The target is the type III secretion system (T3SS) SseB-like protein from Salana multivorans.

Target sequence: MSTGPSVPHDHDEIDDGAEELTPAEELALQAAWQDAFRLEDWIFIARGVGDQVTPLAFETPEGGVIAVFTSKELALEFGLAIGLPEEEAGFQLAIPRTSCVEWLLQFVDDGVSAAVLDPGTTDAAVMLAALPHVEQLALAAADDAPGEGATGEES

Starting minibinder: SFAALRRMLLEAILAMADEPLSPEEEYRVKMNFLRYQLRRRGARDPEAAEDIRREIAEVEREYRQ

All structures and binding effects here are computed by a model, not measured.

## Mutant 1

Binder Phe2 rests against target Leu21, Glu25, Leu29 and Asp123, and binder Ile13 against target Phe58 and Ile82. Binder Arg41 hydrogen-bonds to the target's Thr122 backbone and salt-bridges Asp123. What do p.Phe2Ile, p.Ile13Asp and p.Arg41Asn do?

Prediction: Computed binding drops sharply, so the starting design remains the parent sequence. No reliable complex emerges. Placing charged aspartate against a hydrophobic patch is one plausible cause.

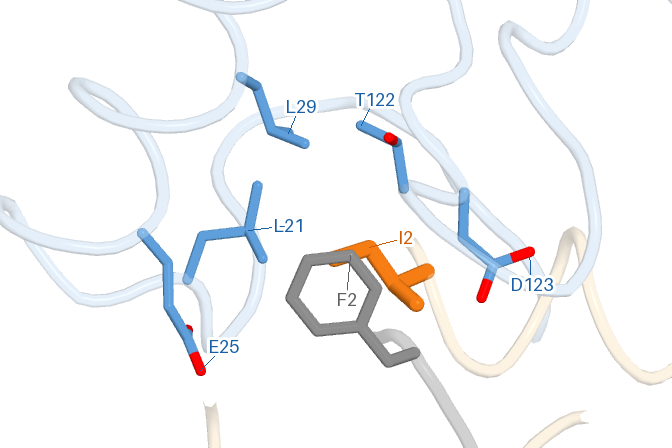
p.Phe2Ile overlaid on the parent's pose, with the old side chain gray, the new orange, and target residues, including Leu21, Glu25 and Asp123, blue. Each close-up shows one of several predicted models, with close polar atoms joined by dashes; the text counts only contacts that most of the models share.

## Mutant 2

Binder Ser1 grazes target Asp15 and Glu19, while Ala12, in the binder's first helix, lies against target Phe58. What follows from p.Ser1Thr and p.Ala12Tyr?

Prediction: The mutant is predicted to bind far more weakly. Its placement is uncertain, perhaps because tyrosine cannot fit where alanine sits.

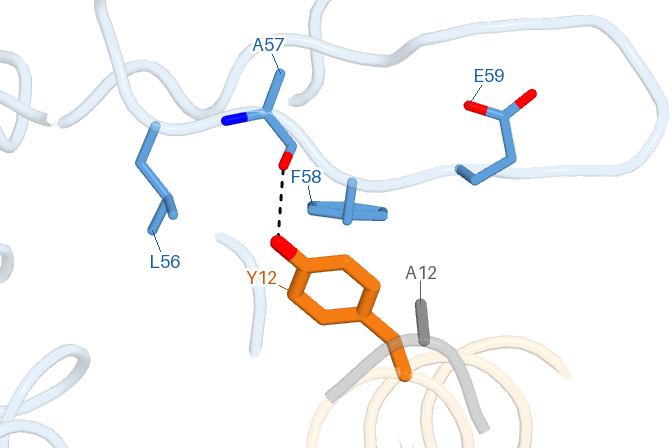
p.Ala12Tyr with target Leu56, Ala57, Phe58 and Glu59.

## Mutant 3

On the binder's second helix, Tyr36 contacts target Glu77, Phe78, Ala81 and Gly120, and Arg41 engages target Thr122 and Asp123. How do p.Tyr36Ala and p.Arg41Met fare?

Prediction: Computed binding falls steeply, with no dependable pose. Removing both a broad aromatic surface and a charged hydrogen-bond donor probably leaves this helix poorly anchored.

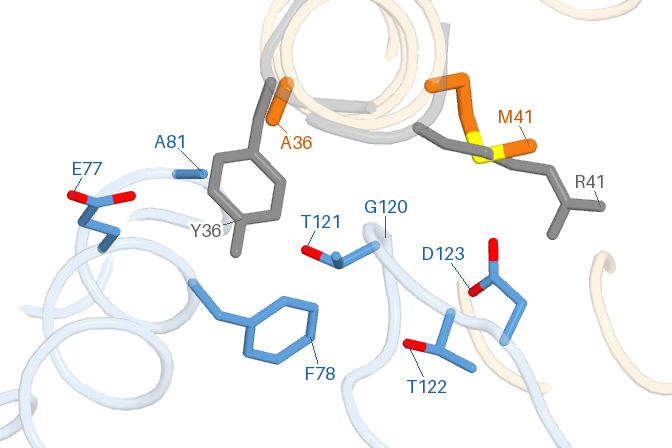
p.Tyr36Ala and p.Arg41Met overlaid on the parent's pose, with target Phe78, Thr122 and Asp123.

## Mutant 4

Binder Val29 brushes target Ile82. Binder Gln37 touches target Gly120 and hydrogen-bonds to Asp123. What happens with p.Val29Arg and p.Gln37Ser?

Prediction: Computed binding goes up, and this becomes the parent sequence. Ser37 hydrogen-bonds to the target's Gly120 backbone, while Arg29 only skims target Ala81 and Ile82. Binder Tyr36 takes over from Arg40 in bonding to target Thr121. A short hydroxyl side chain may suit the close approach to Gly120, though neither mutation is tested alone.

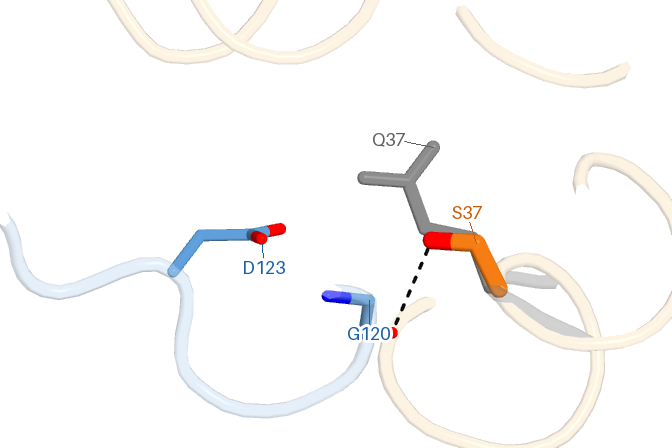
p.Gln37Ser with target Gly120 and Asp123.

## Mutant 5

Binder Leu9 and Met16 both meet target Phe58, and Met16 also reaches target Leu56 and Ile82. How does binding respond to p.Leu9Phe and p.Met16Phe?

Prediction: Much weaker binding is expected. Phe9 adds contacts with target Val116 and Pro119, and Phe16 keeps methionine's partners, so the contacts do not explain the loss. Rigid rings may fit here less comfortably than flexible chains.

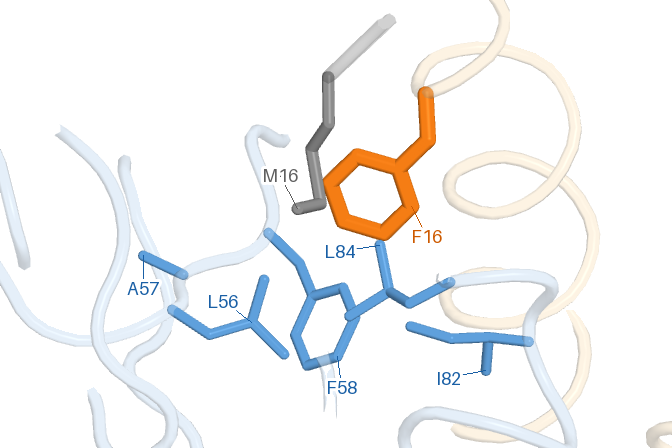
p.Met16Phe with target Leu56, Phe58 and Ile82.

## Mutant 6

Binder Ser1 lightly touches target Glu19, while binder Tyr36 combines its packing around target Phe78 with a hydrogen bond to Thr121. What comes of p.Ser1Glu and p.Tyr36Asn?

Prediction: Computed binding goes far down, and the binder has no clear placement. Asparagine is probably too short and polar to replace the ring.

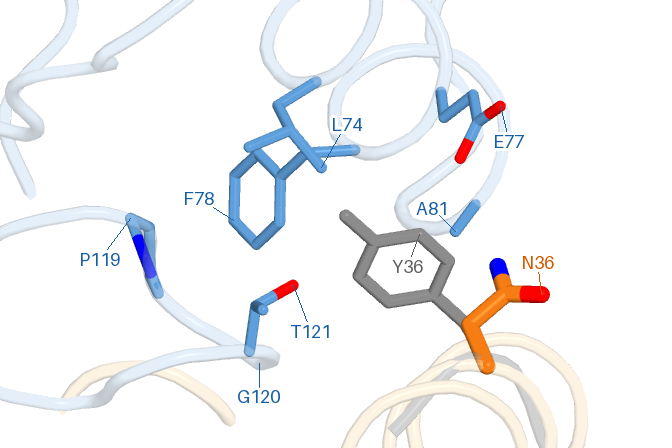
p.Tyr36Asn overlaid on the parent's pose, with target Glu77, Phe78 and Thr121.

## Mutant 7

Binder Arg29 skims target Ala81 and Ile82, and binder Tyr36 lies against target Glu77, Phe78, Ala81 and Gly120. What about p.Arg29Ser with p.Tyr36Met?

Prediction: This pair is predicted to bind more weakly. Ser29 remains peripheral, and Met36 keeps tyrosine's packing partners but lacks its bond to target Thr121. The loss is milder than in the alanine or asparagine mutants, suggesting that hydrophobic bulk does part of tyrosine's job.

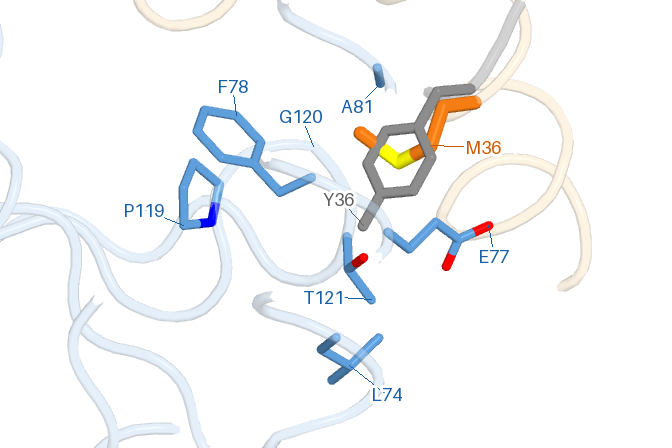
p.Tyr36Met with target Glu77, Phe78, Ala81 and Thr121.

## Mutant 8

Binder Ala12 faces target Phe58, and binder Arg41 holds target Thr121, Thr122 and Asp123. What is the effect of p.Ala12Trp and p.Arg41Phe?

Prediction: Computed binding goes down heavily. Trp12 gains target Leu56, Ala57 and Ile82, including a bond to the Ala57 backbone, but binder Met16 loses target Phe58. Phe41 makes none of arginine's polar interactions. Crowding and lost bonding could both contribute.

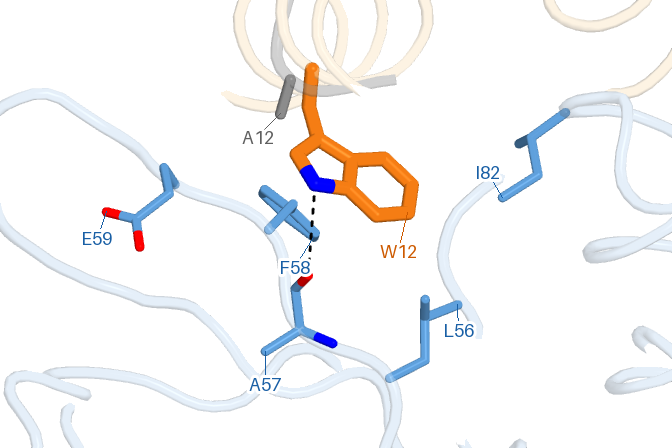
p.Ala12Trp with target Leu56, Ala57, Phe58 and Ile82.

## Mutant 9

Ser22, in a binder loop, has no lasting target contact, and binder Asn32 just reaches target Ala81. Where do p.Ser22Thr and p.Asn32Ser lead?

Prediction: The mutant is predicted to bind more tightly, and both mutations enter the parent sequence. Ser32 hydrogen-bonds to the target's Ala81 backbone, and binder Arg44 gains a bond to target Thr122. Serine's short reach may position its hydroxyl well, although Thr22 could also contribute.

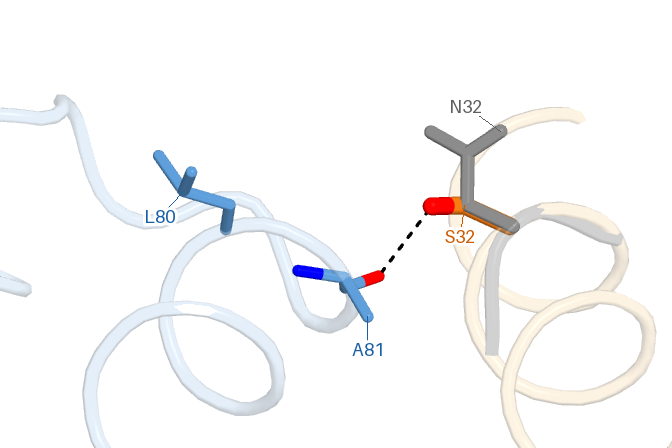
p.Asn32Ser with target Leu80 and Ala81.

## Mutant 10

Binder Met8 touches target Thr60. Binder Arg40 contacts target Leu74 and Thr121 and salt-bridges Glu77, while neighboring Arg41 spans target Thr121 to Asp123. What do p.Met8Phe, p.Arg40Asn and p.Arg41Ser do?

Prediction: A large fall in computed binding follows. Phe8 shifts to target Pro61, and Asn40 and Ser41 reach only target Thr121. Both salt bridges vanish, suggesting that short neutral residues serve this acidic surface poorly.

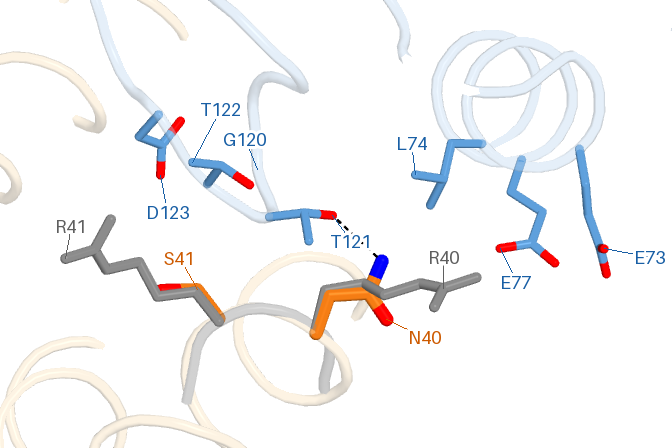
p.Arg40Asn and p.Arg41Ser with target Glu77, Thr121 and Asp123.

## Mutant 11

Binder Phe2 lies on target Leu21, Glu25 and Asp123, and binder Arg41 bonds to target Thr122 and Asp123. How do p.Phe2Ile and p.Arg41Leu fare?

Prediction: Binding is modelled as far weaker. Ile2 keeps only target Glu25, and Leu41 only target Thr121. Leucine's side chain cannot hydrogen-bond, which may account for much of the loss.

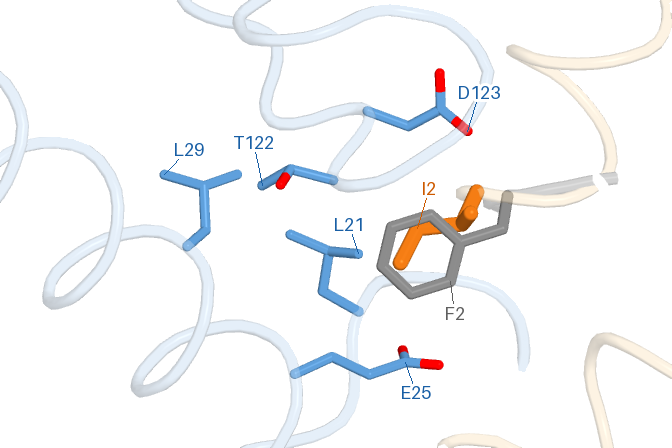
p.Phe2Ile with target Leu21, Glu25 and Asp123.

## Mutant 12

Binder Phe2 has those same partners, whereas binder Arg28 and Asp51 make no consistent target contact. What results from p.Phe2Ala, p.Arg28Glu and p.Asp51Ser?

Prediction: Computed binding is essentially unchanged, and the parent sequence stays. None of the new residues engages the target. Phe2 therefore seems dispensable, pointing to Arg41 as the costlier loss in mutant 11.

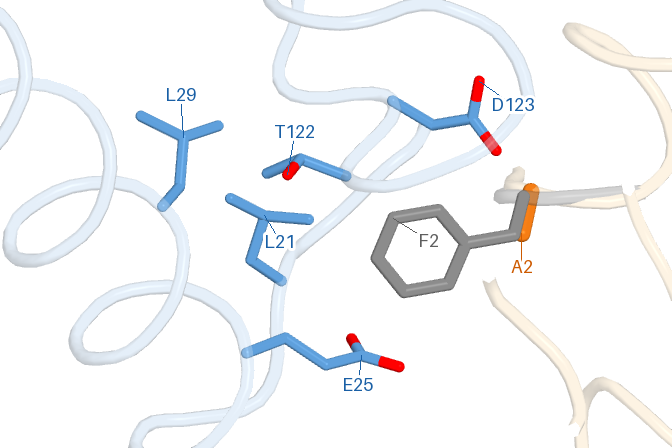
p.Phe2Ala with target Leu21, Glu25 and Asp123.

## Mutant 13

Binder Ser37 hydrogen-bonds to the target's Gly120 backbone, and binder Arg44 to target Thr121 and Thr122. What happens with p.Ser37Leu and p.Arg44Ala?

Prediction: The mutant is expected to bind much more weakly. Leu37 touches Gly120 without bonding, Ala44 loses contact, and binder Tyr36 slips off Gly120. Lost hydrogen bonds and leucine's bulk are both plausible causes.

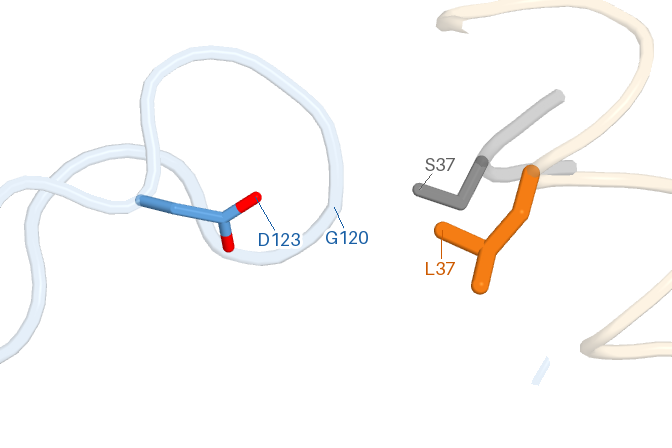
p.Ser37Leu with target Gly120 and Asp123.

## Mutant 14

Binder Phe33, Tyr36 and Ser37 all meet target Gly120, and both rings touch target Phe78. What follows from p.Phe33Leu, p.Tyr36Lys and p.Ser37Met?

Prediction: Computed binding plunges, leaving no trustworthy pose. The helix probably suffers from losing its aromatic packing and hydroxyl groups together.

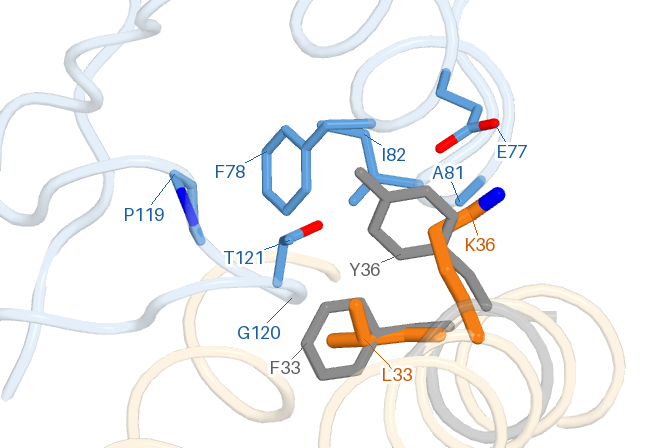
p.Tyr36Lys and p.Phe33Leu with target Phe78, Ala81 and Gly120.

## Mutant 15

Binder Leu5 contacts target Val116 and Asp123, binder Ala12 meets target Phe58, and binder Ser32 bonds to target Ala81. What comes of p.Leu5Ala, p.Ala12Met and p.Ser32Val?

Prediction: Far weaker binding is predicted. Ala5 loses contact, and Val32 touches Ala81 without bonding. Met12 sits on Phe58 while binder Met16 loses it, again suggesting crowding, though any of these mutations could matter.

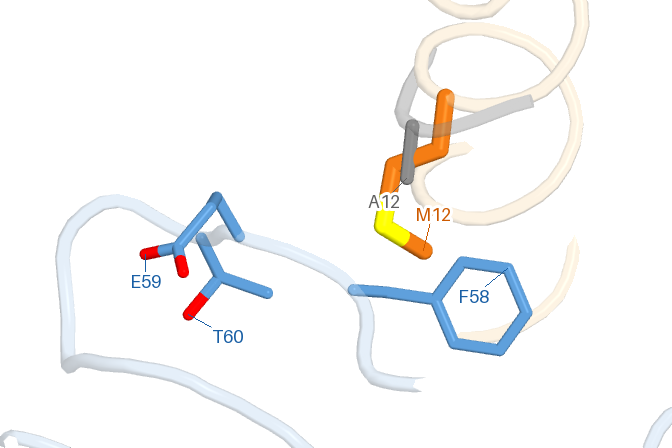
p.Ala12Met with target Phe58, Glu59 and Thr60.

## Mutant 16

The binder's loop residues Ala17 and Arg64 and its second-helix Lys30 have no persistent target contacts. How does binding respond to p.Ala17Pro, p.Lys30Ala and p.Arg64Gly?

Prediction: Computed binding goes up, and all three join the parent sequence. None engages the target. Binder Ile13 gains target Phe58 and binder Arg29 gains target Gly83, while binder Arg41 loses its salt bridge. The contacts offer no clear explanation, though proline might stiffen the loop.

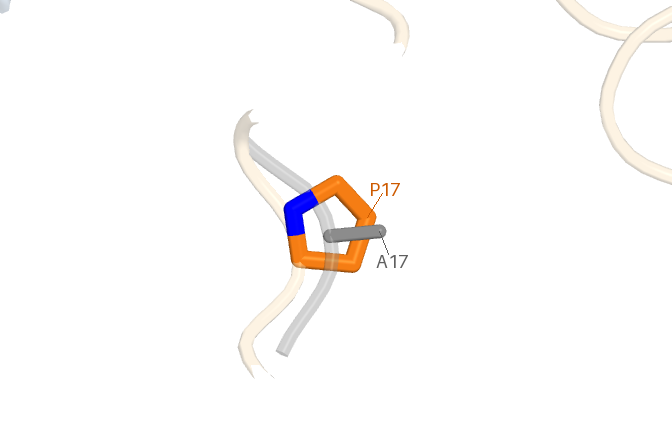
p.Ala17Pro, with no target residue near enough to draw.

## Mutant 17

Binder Met8 rests on target Thr60, while binder Ser32 and Arg41 bond to the backbones of target Ala81 and Thr122, respectively. What do p.Met8Ala, p.Ser32Asn and p.Arg41Tyr do?

Prediction: Computed binding goes down sharply. Ala8 and Asn32 only graze their partners, and Tyr41 simply leans on target Thr121. Losing both backbone hydrogen bonds is a likely contributor.

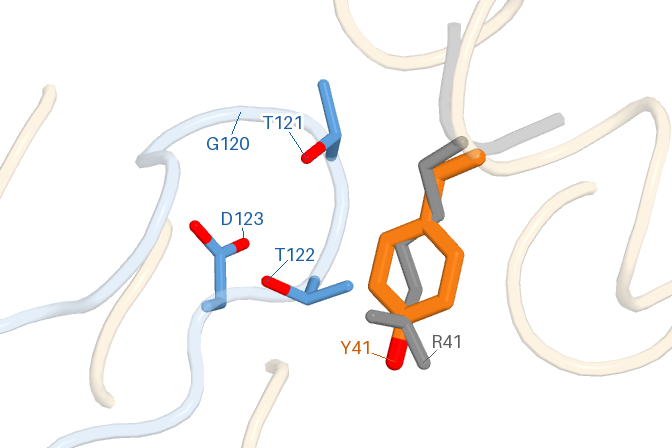
p.Arg41Tyr with target Thr121, Thr122 and Asp123.

## The design and its target

Mutant 16 is the best overall, predicted to bind far more tightly than the start. It carries p.Ala17Pro, p.Ser22Thr, p.Val29Arg, p.Lys30Ala, p.Asn32Ser, p.Gln37Ser and p.Arg64Gly.

Final sequence: SFAALRRMLLEAILAMPDEPLTPEEEYRRAMSFLRYSLRRRGARDPEAAEDIRREIAEVEREYGQ

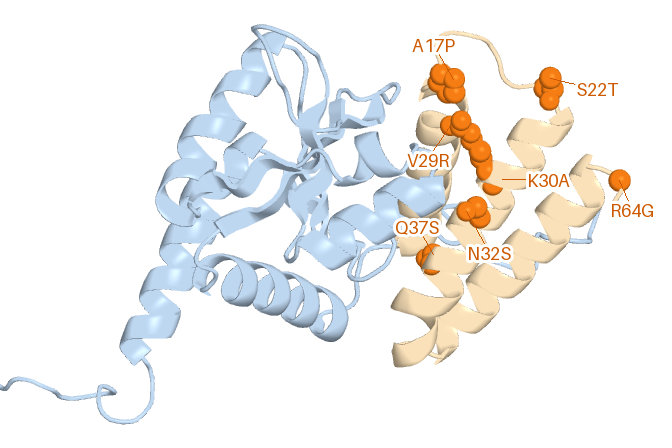
The final complex, with the target pale blue, the binder pale orange, and side chains that differ from the start as orange spheres.

Because mutations always come in groups, each position's preference is an inference. On the binder's first helix, the predictions favor nonaromatic hydrophobic residues, Leu9, Ile13 and Met16, around a small Ala12, together covering target Phe58 and Ile82. Binder Phe2 appears optional.

On the second helix, they favor aromatic Phe33 and especially Tyr36 against target Phe78, with serines at 32 and 37 bonding to the target backbone at Ala81 and Gly120. Binder Arg40 pairs with target Glu77, while binder Arg29 and Arg41 bond to the backbones of target Ile82 and Thr122. Every mutant replacing Arg41 is predicted to bind far more weakly, although its salt bridge seems expendable.

The predictions argue against bulk at binder positions 12 and 37, paired rings at 9 and 16, negative charge at 13, and trading well-placed hydrogen-bond donors for hydrophobic side chains.